Reshaping an antibody against a LysR-family regulator

The starting design is an antibody Fv, set against the helix-turn-helix region of a LysR-family regulatory protein from an unclassified Variovorax. All structures and binding effects here are computational predictions, with no experimental measurements behind them.

Target sequence: MHQMNSMDMNLLAALDALLSTGSVSAAAERMHLSAPAMSHTLARIREALGDSVLVRAGRKLIPTPRAQAMREPLRRLMADALLLM

Starting design: VH: DVQLQESGPSLVKPSQTLSLTCSVTGDKVDENLWSWIRKFPGNRLEYMGYVDDEGKTGYNPSLKSRISITRDTSKNQYYLDLNSVTTEDTATYYCANGSMEYWGQGTLVTVSA VL: DIVLTQSPATLSVTPGNSVSLSCRASQSVGNYFHWYQQKSHESPRLLIKYASERESGIPSRFRGRGRGTRFRLSINSVETEDFGMYFCQQFYSNPVTFGGGTKLEIK

The predicted pose of the binder on its target:
Amino acid sequence: MHQMNSMDMNLLAALDALLSTGSVSAAAERMHLSAPAMSHTLARIREALGDSVLVRAGRKLIPTPRAQAMREPLRRLMADALLLM
Amino acid sequence: DVQLQESGPSLVKPSQTLSLTCSVTGDKVDENLWSWIRKFPGNRLEYMGYVDDEGKTGYNPSLKSRISITRDTSKNQYYLDLNSVTTEDTATYYCANGSMEYWGQGTLVTVSA
Amino acid sequence: DIVLTQSPATLSVTPGNSVSLSCRASQSVGNYFHWYQQKSHESPRLLIKYASERESGIPSRFRGRGRGTRFRLSINSVETEDFGMYFCQQFYSNPVTFGGGTKLEIK
Repeated sequence: MHQMNSMDMNLLAALDALLSTGSVSAAAERMHLSAPAMSHTLARIREALGDSVLVRAGRKLIPTPRAQAMREPLRRLMADALLLM
Repeated sequence: DVQLQESGPSLVKPSQTLSLTCSVTGDKVDENLWSWIRKFPGNRLEYMGYVDDEGKTGYNPSLKSRISITRDTSKNQYYLDLNSVTTEDTATYYCANGSMEYWGQGTLVTVSA
Repeated sequence: DIVLTQSPATLSVTPGNSVSLSCRASQSVGNYFHWYQQKSHESPRLLIKYASERESGIPSRFRGRGRGTRFRLSINSVETEDFGMYFCQQFYSNPVTFGGGTKLEIK
């Protein structure tokens, strides 16, 4: 695994948006970032996890098996983080 | 590693359409975002726009009515069309990946009568 | 558009001395900010990503710092291969924009 200290709450929030939408541009809109910024963020996540995270399946990008397994734990983490704020 | 290479004409006449191709290896055009950037004489860089993994585009407002970025996933290429060019569009044109870690070599396009 | 203002426009330096280049954004860009080097007849080369992370293969004499609106690129002990143009870039919001550049030249 790439350095865990390169993953932060903003990167995790972006990952959640990417997995929920299956779209770089839709995730960017949700996060109020430019599409290039979200593309940079996806590249950064891929490097940190050593995993493609999203792959082409027909017209949509879908999560890899590893990324799919992360969806529910990640949603719970994000929900818990919001409760602390 | 990702490699990008621009190709197209080096000379275009005013009022015509400037058309360029970026050939991509080491990544899939339909799985990432891809950009066009140009550098004017005098070293000013301008981000022109992108095409993303879904084929959606985003353009610099200064070019919005004149620019089109498209792709061909079977050839793993994406394209720039810039309509109604003037001599002010003379520049070196670069393609780059979405994170802009990888750039093509650049191609000088001169707009001249 | 987010305007990036680089200063100085030109920096003359004797090899072996150190320099600092600055870039100011008209509004916060967080760390969605890169530094590029471009030598004559070459493509831009990514030096520093996310304001402070050296790209692979970039010598440790290059150091970026900053967040938000104020960014600096330091080059300790400038070498002859370092001369050329340096550009800052924000990619926080559309459209992506670049600074006007700083030319680093031999004194």

Numbering runs sequentially along each chain. Binder residues are marked heavy or light, and all others belong to the target.

Both antibody chains gather around the target helix carrying Ala35, Pro36, Ala37 and His40. The light chain also reaches Arg44 and the loop at Leu33 and Ser34, while acidic heavy-chain residues face Ser23, Ser25 and Arg56. Each variant is made from the baseline, the best design so far, and compared with it.

1. Problem: Does heavy p.Glu54Asp/light p.Asn94Asp weaken binding? Solution: No, predicted binding looks unaffected, and the baseline stays. The shorter heavy Asp54 loses some packing but keeps the hydrogen bond to Ser23. Light Asp94 rests against Ser34 as asparagine does.

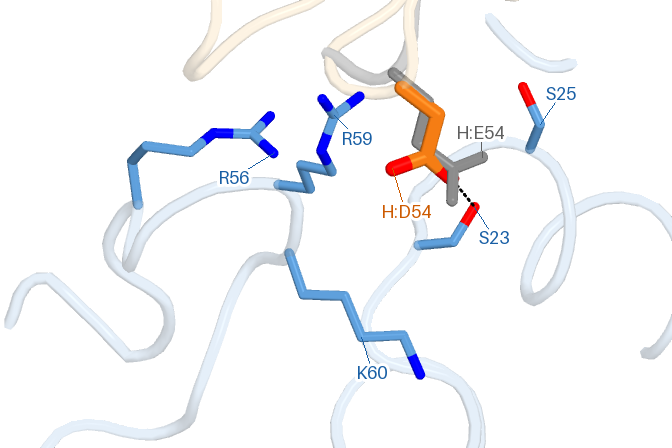
Heavy p.Glu54Asp near target Ser23 and Ser25, with the old side chain gray, the new one orange and target residues blue. Only one of the repeated predictions is pictured each time, with dashes for its possible hydrogen bonds; the discussion ignores those that don't recur across predictions.

2. Problem: Would switching to heavy p.Leu33Phe/p.Asp53Lys improve our hit? Solution: No, it is a predicted lateral move. Heavy Phe33 covers the same Ala35, Pro36 and Ser39, while heavy Lys53 gives up contact with Val24 and Leu61 and only grazes Arg56. The pose shifts, and new hydrogen bonds from light Tyr32 to Thr41 and Arg44 may compensate.

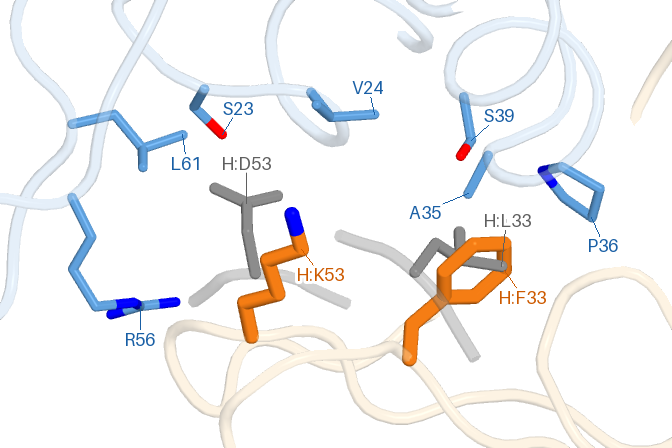
Heavy p.Leu33Phe/p.Asp53Lys with target Val24, Pro36, Ser39 and Arg56.

3. Problem: Would you expect heavy p.Leu33Ala/light p.Tyr50Trp to destabilise the complex? Solution: Yes, it is predicted to be less stable. Heavy Ala33 is too short to cover Ala35 and Pro36. Light Trp50 lies along His40, Thr41 and Arg44 but lacks tyrosine's hydrogen bond to the His40 backbone. Either loss could be responsible.

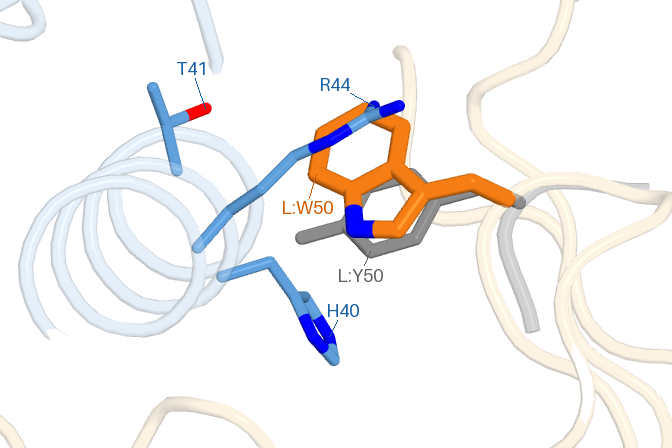
Light p.Tyr50Trp beside target His40, Thr41 and Arg44.

4. Problem: Is heavy p.Asp30Glu/p.Ser99Lys with light p.Tyr32Glu/p.Glu53Thr tolerated without loss of affinity? Solution: No, predicted affinity falls sharply. The original residues contact Arg56, His40, Leu33, Ala37 and Arg44, including salt bridges to both arginines. The variant has no reliable docked arrangement, so its contacts cannot explain the drop.

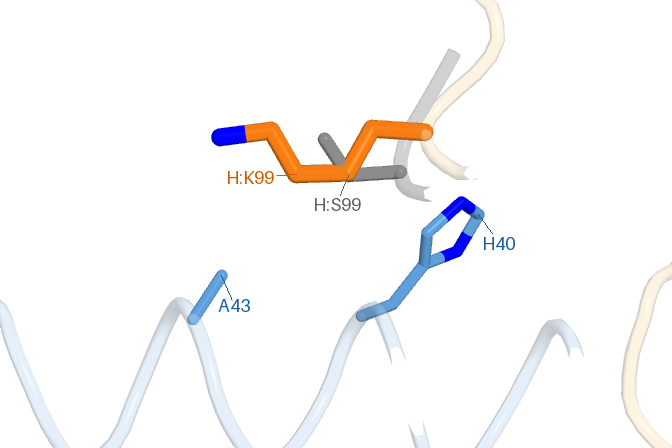
Heavy p.Ser99Lys with target His40 and Ala43.

5. Problem: Does heavy p.Ser99Val/light p.Asn94Ile weaken binding? Solution: No, modelled binding holds level. Heavy Val99 still touches His40 but loses the hydrogen bond made by its own backbone, while light Ile94 adds Pro36 to the Ser34 contact. These changes may offset each other.

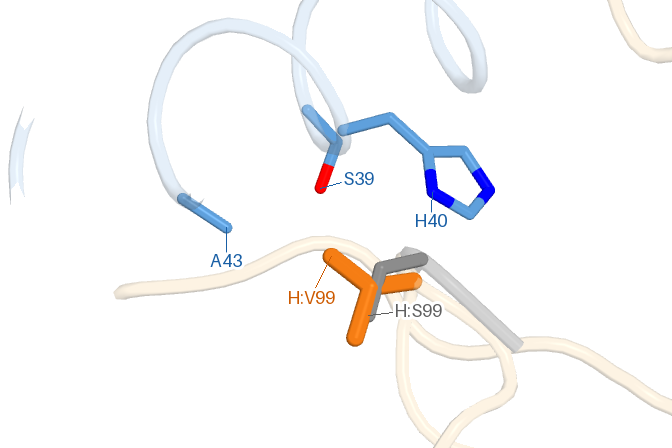
Heavy p.Ser99Val near target Ser39, His40 and Ala43.

6. Problem: Would heavy p.Glu54Asp/light p.Tyr32Phe improve on the baseline? Solution: No, the prediction is a draw. Heavy Asp54 again bonds to Ser23. Light Phe32 covers Leu33 and Ala37 just as tyrosine does, suggesting that this nonpolar patch has no need of the hydroxyl.

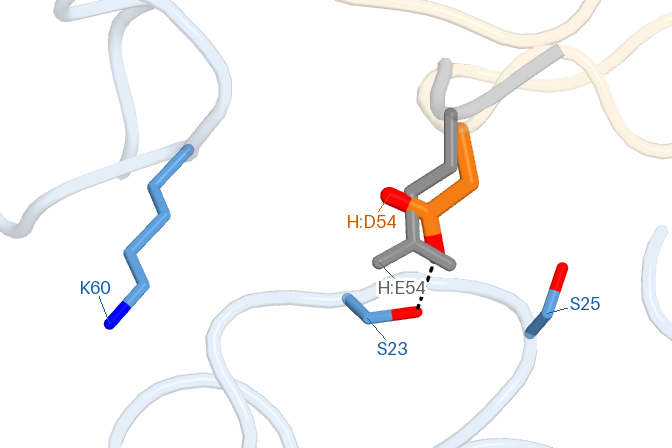
Heavy p.Glu54Asp beside target Ser23 and Ser25.

7. Problem: Should heavy p.Glu31Asp/light p.Tyr92Phe destabilise the complex? Solution: No, computed stability stays about the same. At heavy 31, a salt bridge to Arg56 replaces packing and a hydrogen bond to its backbone. Light Phe92 preserves both the Leu33 contact and the backbone pairing with Ser34.

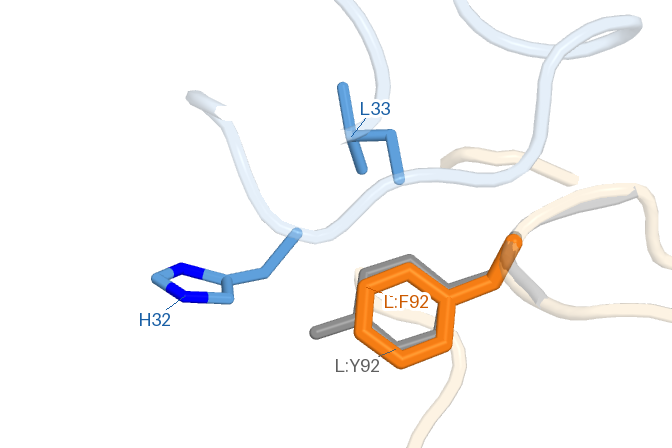
Light p.Tyr92Phe next to target His32 and Leu33.

8. Problem: Is light p.Tyr32Trp/p.Phe91Gln tolerated? Solution: Yes, with predicted affinity essentially unchanged. The larger light Trp32 extends to Thr41. Light Gln91 trades ring packing on His40 for a hydrogen bond, while heavy Ser99 loses its own bond to that histidine.

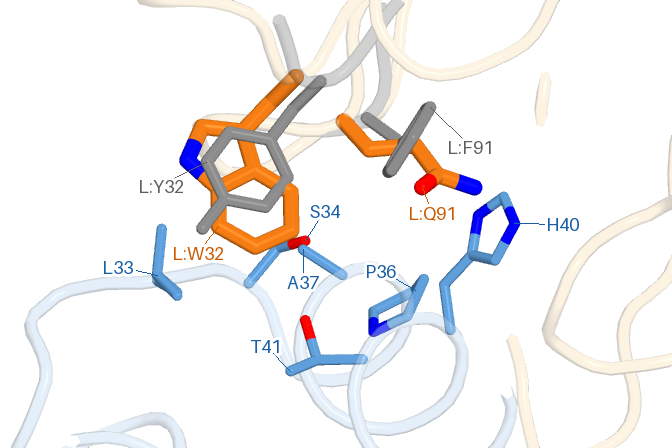
Light p.Tyr32Trp/p.Phe91Gln around target Leu33, Ala37, His40 and Thr41.

9. Problem: Does heavy p.Asp30Lys/p.Gly98Lys weaken binding? Solution: No, it looks unaffected in the model. Heavy Lys30 loses aspartate's salt bridge and backbone bond to Arg56. Heavy Lys98 leans on Ser39, and glycine's bond to His40 disappears. The contacts do not explain why these losses cost so little.

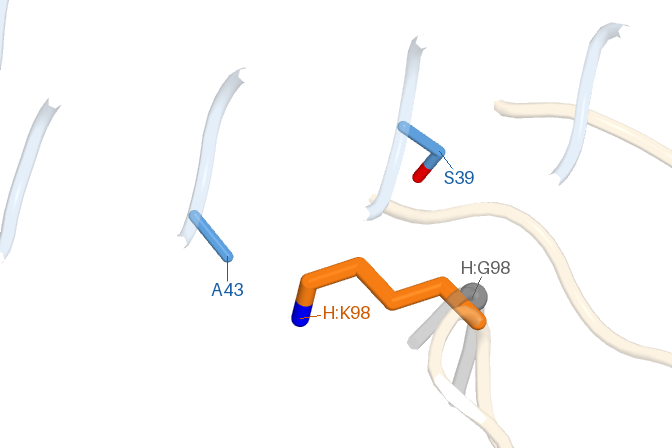
Heavy p.Gly98Lys near target Ser39 and Ala43.

10. Problem: Would adopting heavy p.Lys56Gln/p.Gly98Lys improve our hit? Solution: No, it is a predicted setback, so the starting design remains the baseline. Heavy Gln56 hydrogen-bonds to Ser25, which lysine only brushes, but heavy Asp52 loses its bond there. Heavy Lys98 again exchanges His40 for Ser39. It also appears in the neutral variant 9, so it cannot simply take the blame.

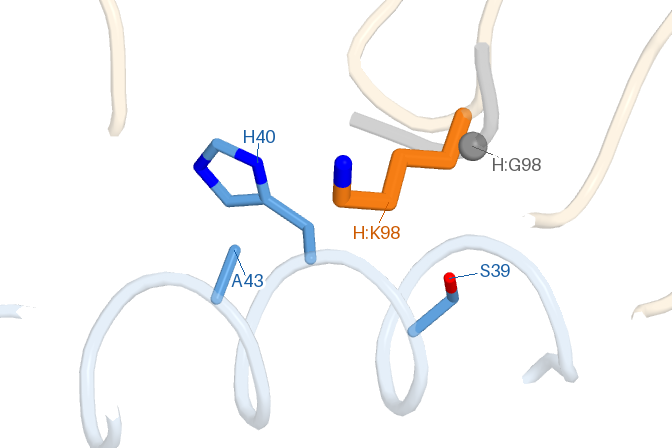
Heavy p.Gly98Lys with target Ser39, His40 and Ala43.

11. Problem: Would you expect heavy p.Glu31Asp/light p.Tyr92Arg to destabilise the complex? Solution: No, it is predicted to be stabilised, and this becomes the baseline. Light Arg92 keeps the Leu33 and Ser34 contacts and adds hydrogen bonds to Ser34 and the His32 backbone. Heavy Asp31 largely lets go of Arg56. Since variant 7 shares that aspartate without gain, the arginine is the likelier contributor, its long stem and polar tip suiting this loop.

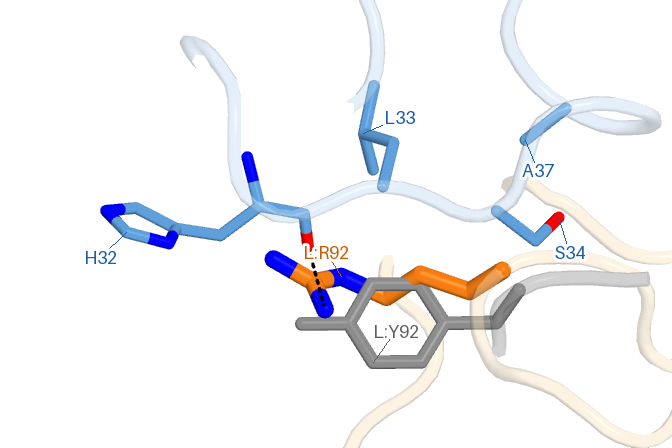
Light p.Tyr92Arg beside target His32, Leu33 and Ser34.

12. Problem: Is heavy p.Glu54Lys/p.Ser99Tyr tolerated without loss of affinity? Solution: Yes, computed affinity is about equal. Heavy Lys54 touches Ser23 without glutamate's hydrogen bond. Heavy Tyr99 spreads over Ser39, His40 and Ala43, where serine now makes little contact, so a gain may be masking a loss.

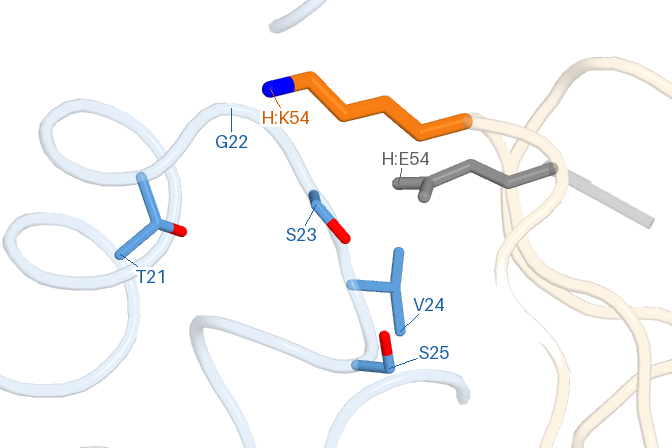
Heavy p.Glu54Lys near target Ser23, Val24 and Ser25.

13. Problem: Does heavy p.Ser99Leu/light p.Tyr32Phe weaken binding? Solution: No, it strengthens predicted binding, and both replacements join the baseline. Heavy Leu99 lays a nonpolar side chain against His40 and Ala43, the latter beyond valine's reach in variant 5. Light Phe32 keeps the same partners as before, so leucine probably matters more, though neither is tested alone.

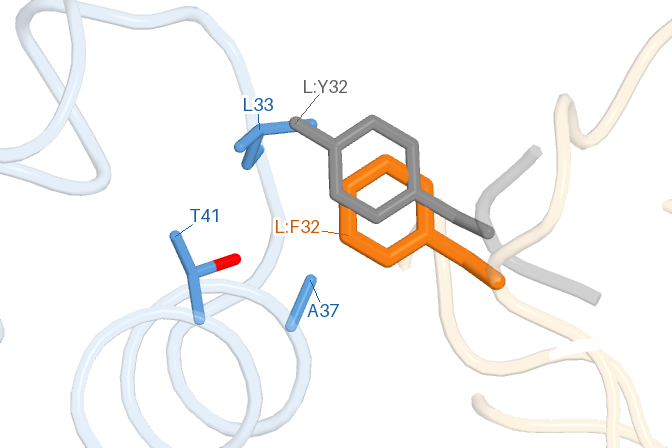
Light p.Tyr32Phe with target Leu33, Ala37 and Thr41.

14. Problem: Would swapping the baseline for heavy p.Leu99Gly/light p.Arg92Leu improve our hit? Solution: No, the model shows a large setback. Heavy Gly99 has no side chain to cover His40 and Ala43. Light Leu92 keeps the backbone pairing with Ser34 but loses Leu33. Both packing losses plausibly contribute.

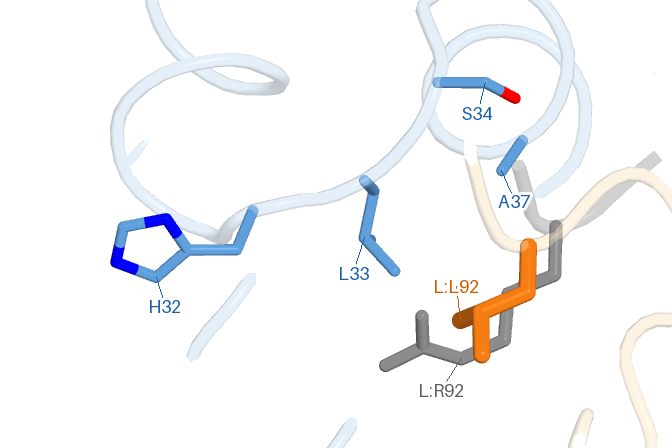
Light p.Arg92Leu beside target His32, Leu33 and Ser34.

15. Problem: Should heavy p.Asp31Glu/light p.Phe91Leu destabilise the complex? Solution: Yes, predicted stability drops, and the baseline stands. Heavy Asp31 forms a salt bridge with Arg56 in this baseline, whereas glutamate merely rests against it. Light Leu91 keeps its partners and adds Pro36, but may fit His40 less well than a flat ring. The two effects cannot be separated.

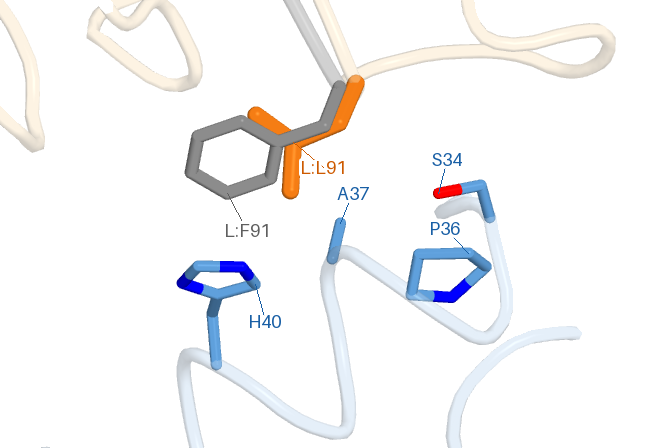
Light p.Phe91Leu among target Ser34, Pro36, Ala37 and His40.

16. Problem: Is heavy p.Asp30Ser with light p.Tyr50Asp/p.Glu55Ala/p.Asn94Trp tolerated? Solution: Yes, predicted affinity even improves, and all four enter the baseline. Light Asp50 hydrogen-bonds to His40 and adds a salt bridge to Arg44 that tyrosine cannot make. Light Trp94 moves the contact from Ser34 to Pro36, a natural partner for an aromatic ring. Heavy Ser30 keeps the backbone bond to Arg56, and light 55 has no lasting contact either way. No single replacement can claim the gain.

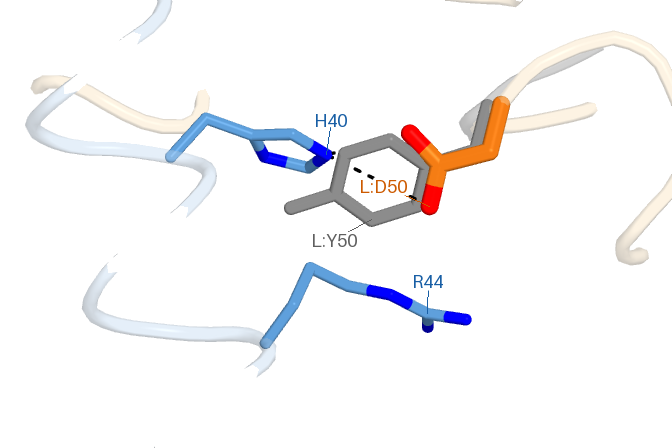
Light p.Tyr50Asp facing target His40 and Arg44.

17. Problem: Does heavy p.Glu54Lys/light p.Asp50Leu weaken binding? Solution: Yes, modelled binding is much weaker. Heavy Lys54 forfeits hydrogen bonds to Ser23 and Ser25. Light Leu50 still touches Arg44 but loses the salt bridge and its hold on His40. The lysine is tolerated in variant 12, which points toward light 50, although the background differs.

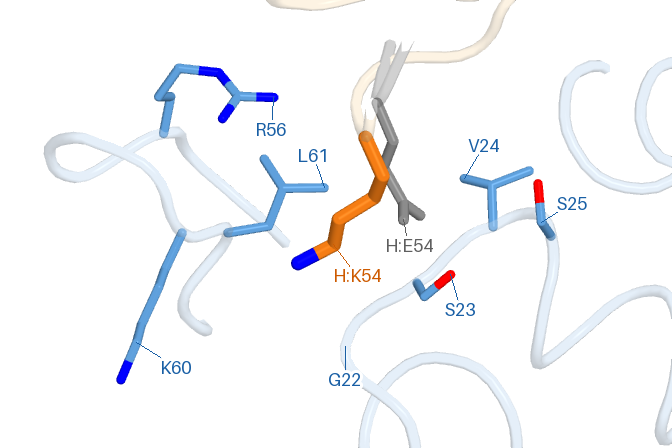
Heavy p.Glu54Lys near target Ser23, Ser25 and Arg56.

Variant 16 is the best design overall, with a confidently modelled interface and predicted binding far better than at the start. It carries heavy p.Asp30Ser/p.Glu31Asp/p.Ser99Leu and light p.Tyr32Phe/p.Tyr50Asp/p.Glu55Ala/p.Tyr92Arg/p.Asn94Trp.

Final design: VH: DVQLQESGPSLVKPSQTLSLTCSVTGDKVSDNLWSWIRKFPGNRLEYMGYVDDEGKTGYNPSLKSRISITRDTSKNQYYLDLNSVTTEDTATYYCANGLMEYWGQGTLVTVSA VL: DIVLTQSPATLSVTPGNSVSLSCRASQSVGNFFHWYQQKSHESPRLLIKDASERASGIPSRFRGRGRGTRFRLSINSVETEDFGMYFCQQFRSWPVTFGGGTKLEIK

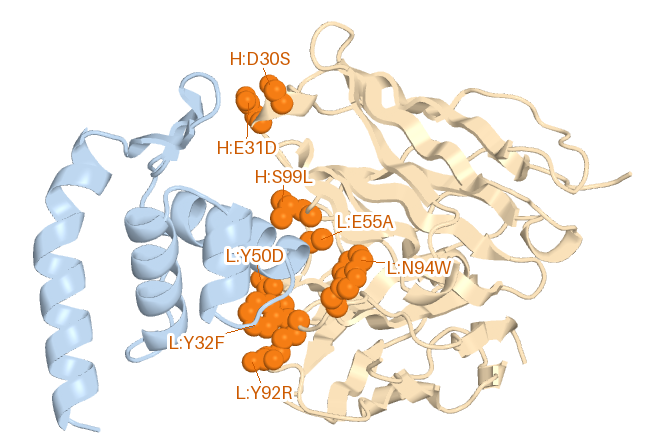
The final complex, with the target pale blue, the binder pale orange and side chains that differ from the start as orange spheres.

So what does this target want? The predictions favor nonpolar cover along its central helix: heavy Leu33 and Tyr50 over Ala35 and Pro36, light Trp94 and Val96 on Pro36, light Phe32 and Phe91 around Ala37, and heavy Leu99 against His40 and Ala43.

Around that core, they favor polar partners. Light Asp50 and Glu53 pair with Arg44, heavy Asp53 pairs with Arg56, and heavy Glu54 and Lys56 share the hydrogen bonding to Ser23 and Ser25. Light Arg92 lies against Leu33 while its backbone pairs with Ser34. Heavy 30 holds Arg56 through its backbone and appears not to need an acid.

The patterns to avoid are inferred from combined replacements: shrinking heavy 33 or 99 to alanine or glycine, putting leucine at light 91 or 92, and giving light 50 a side chain that only packs, with no hydrogen bond to His40.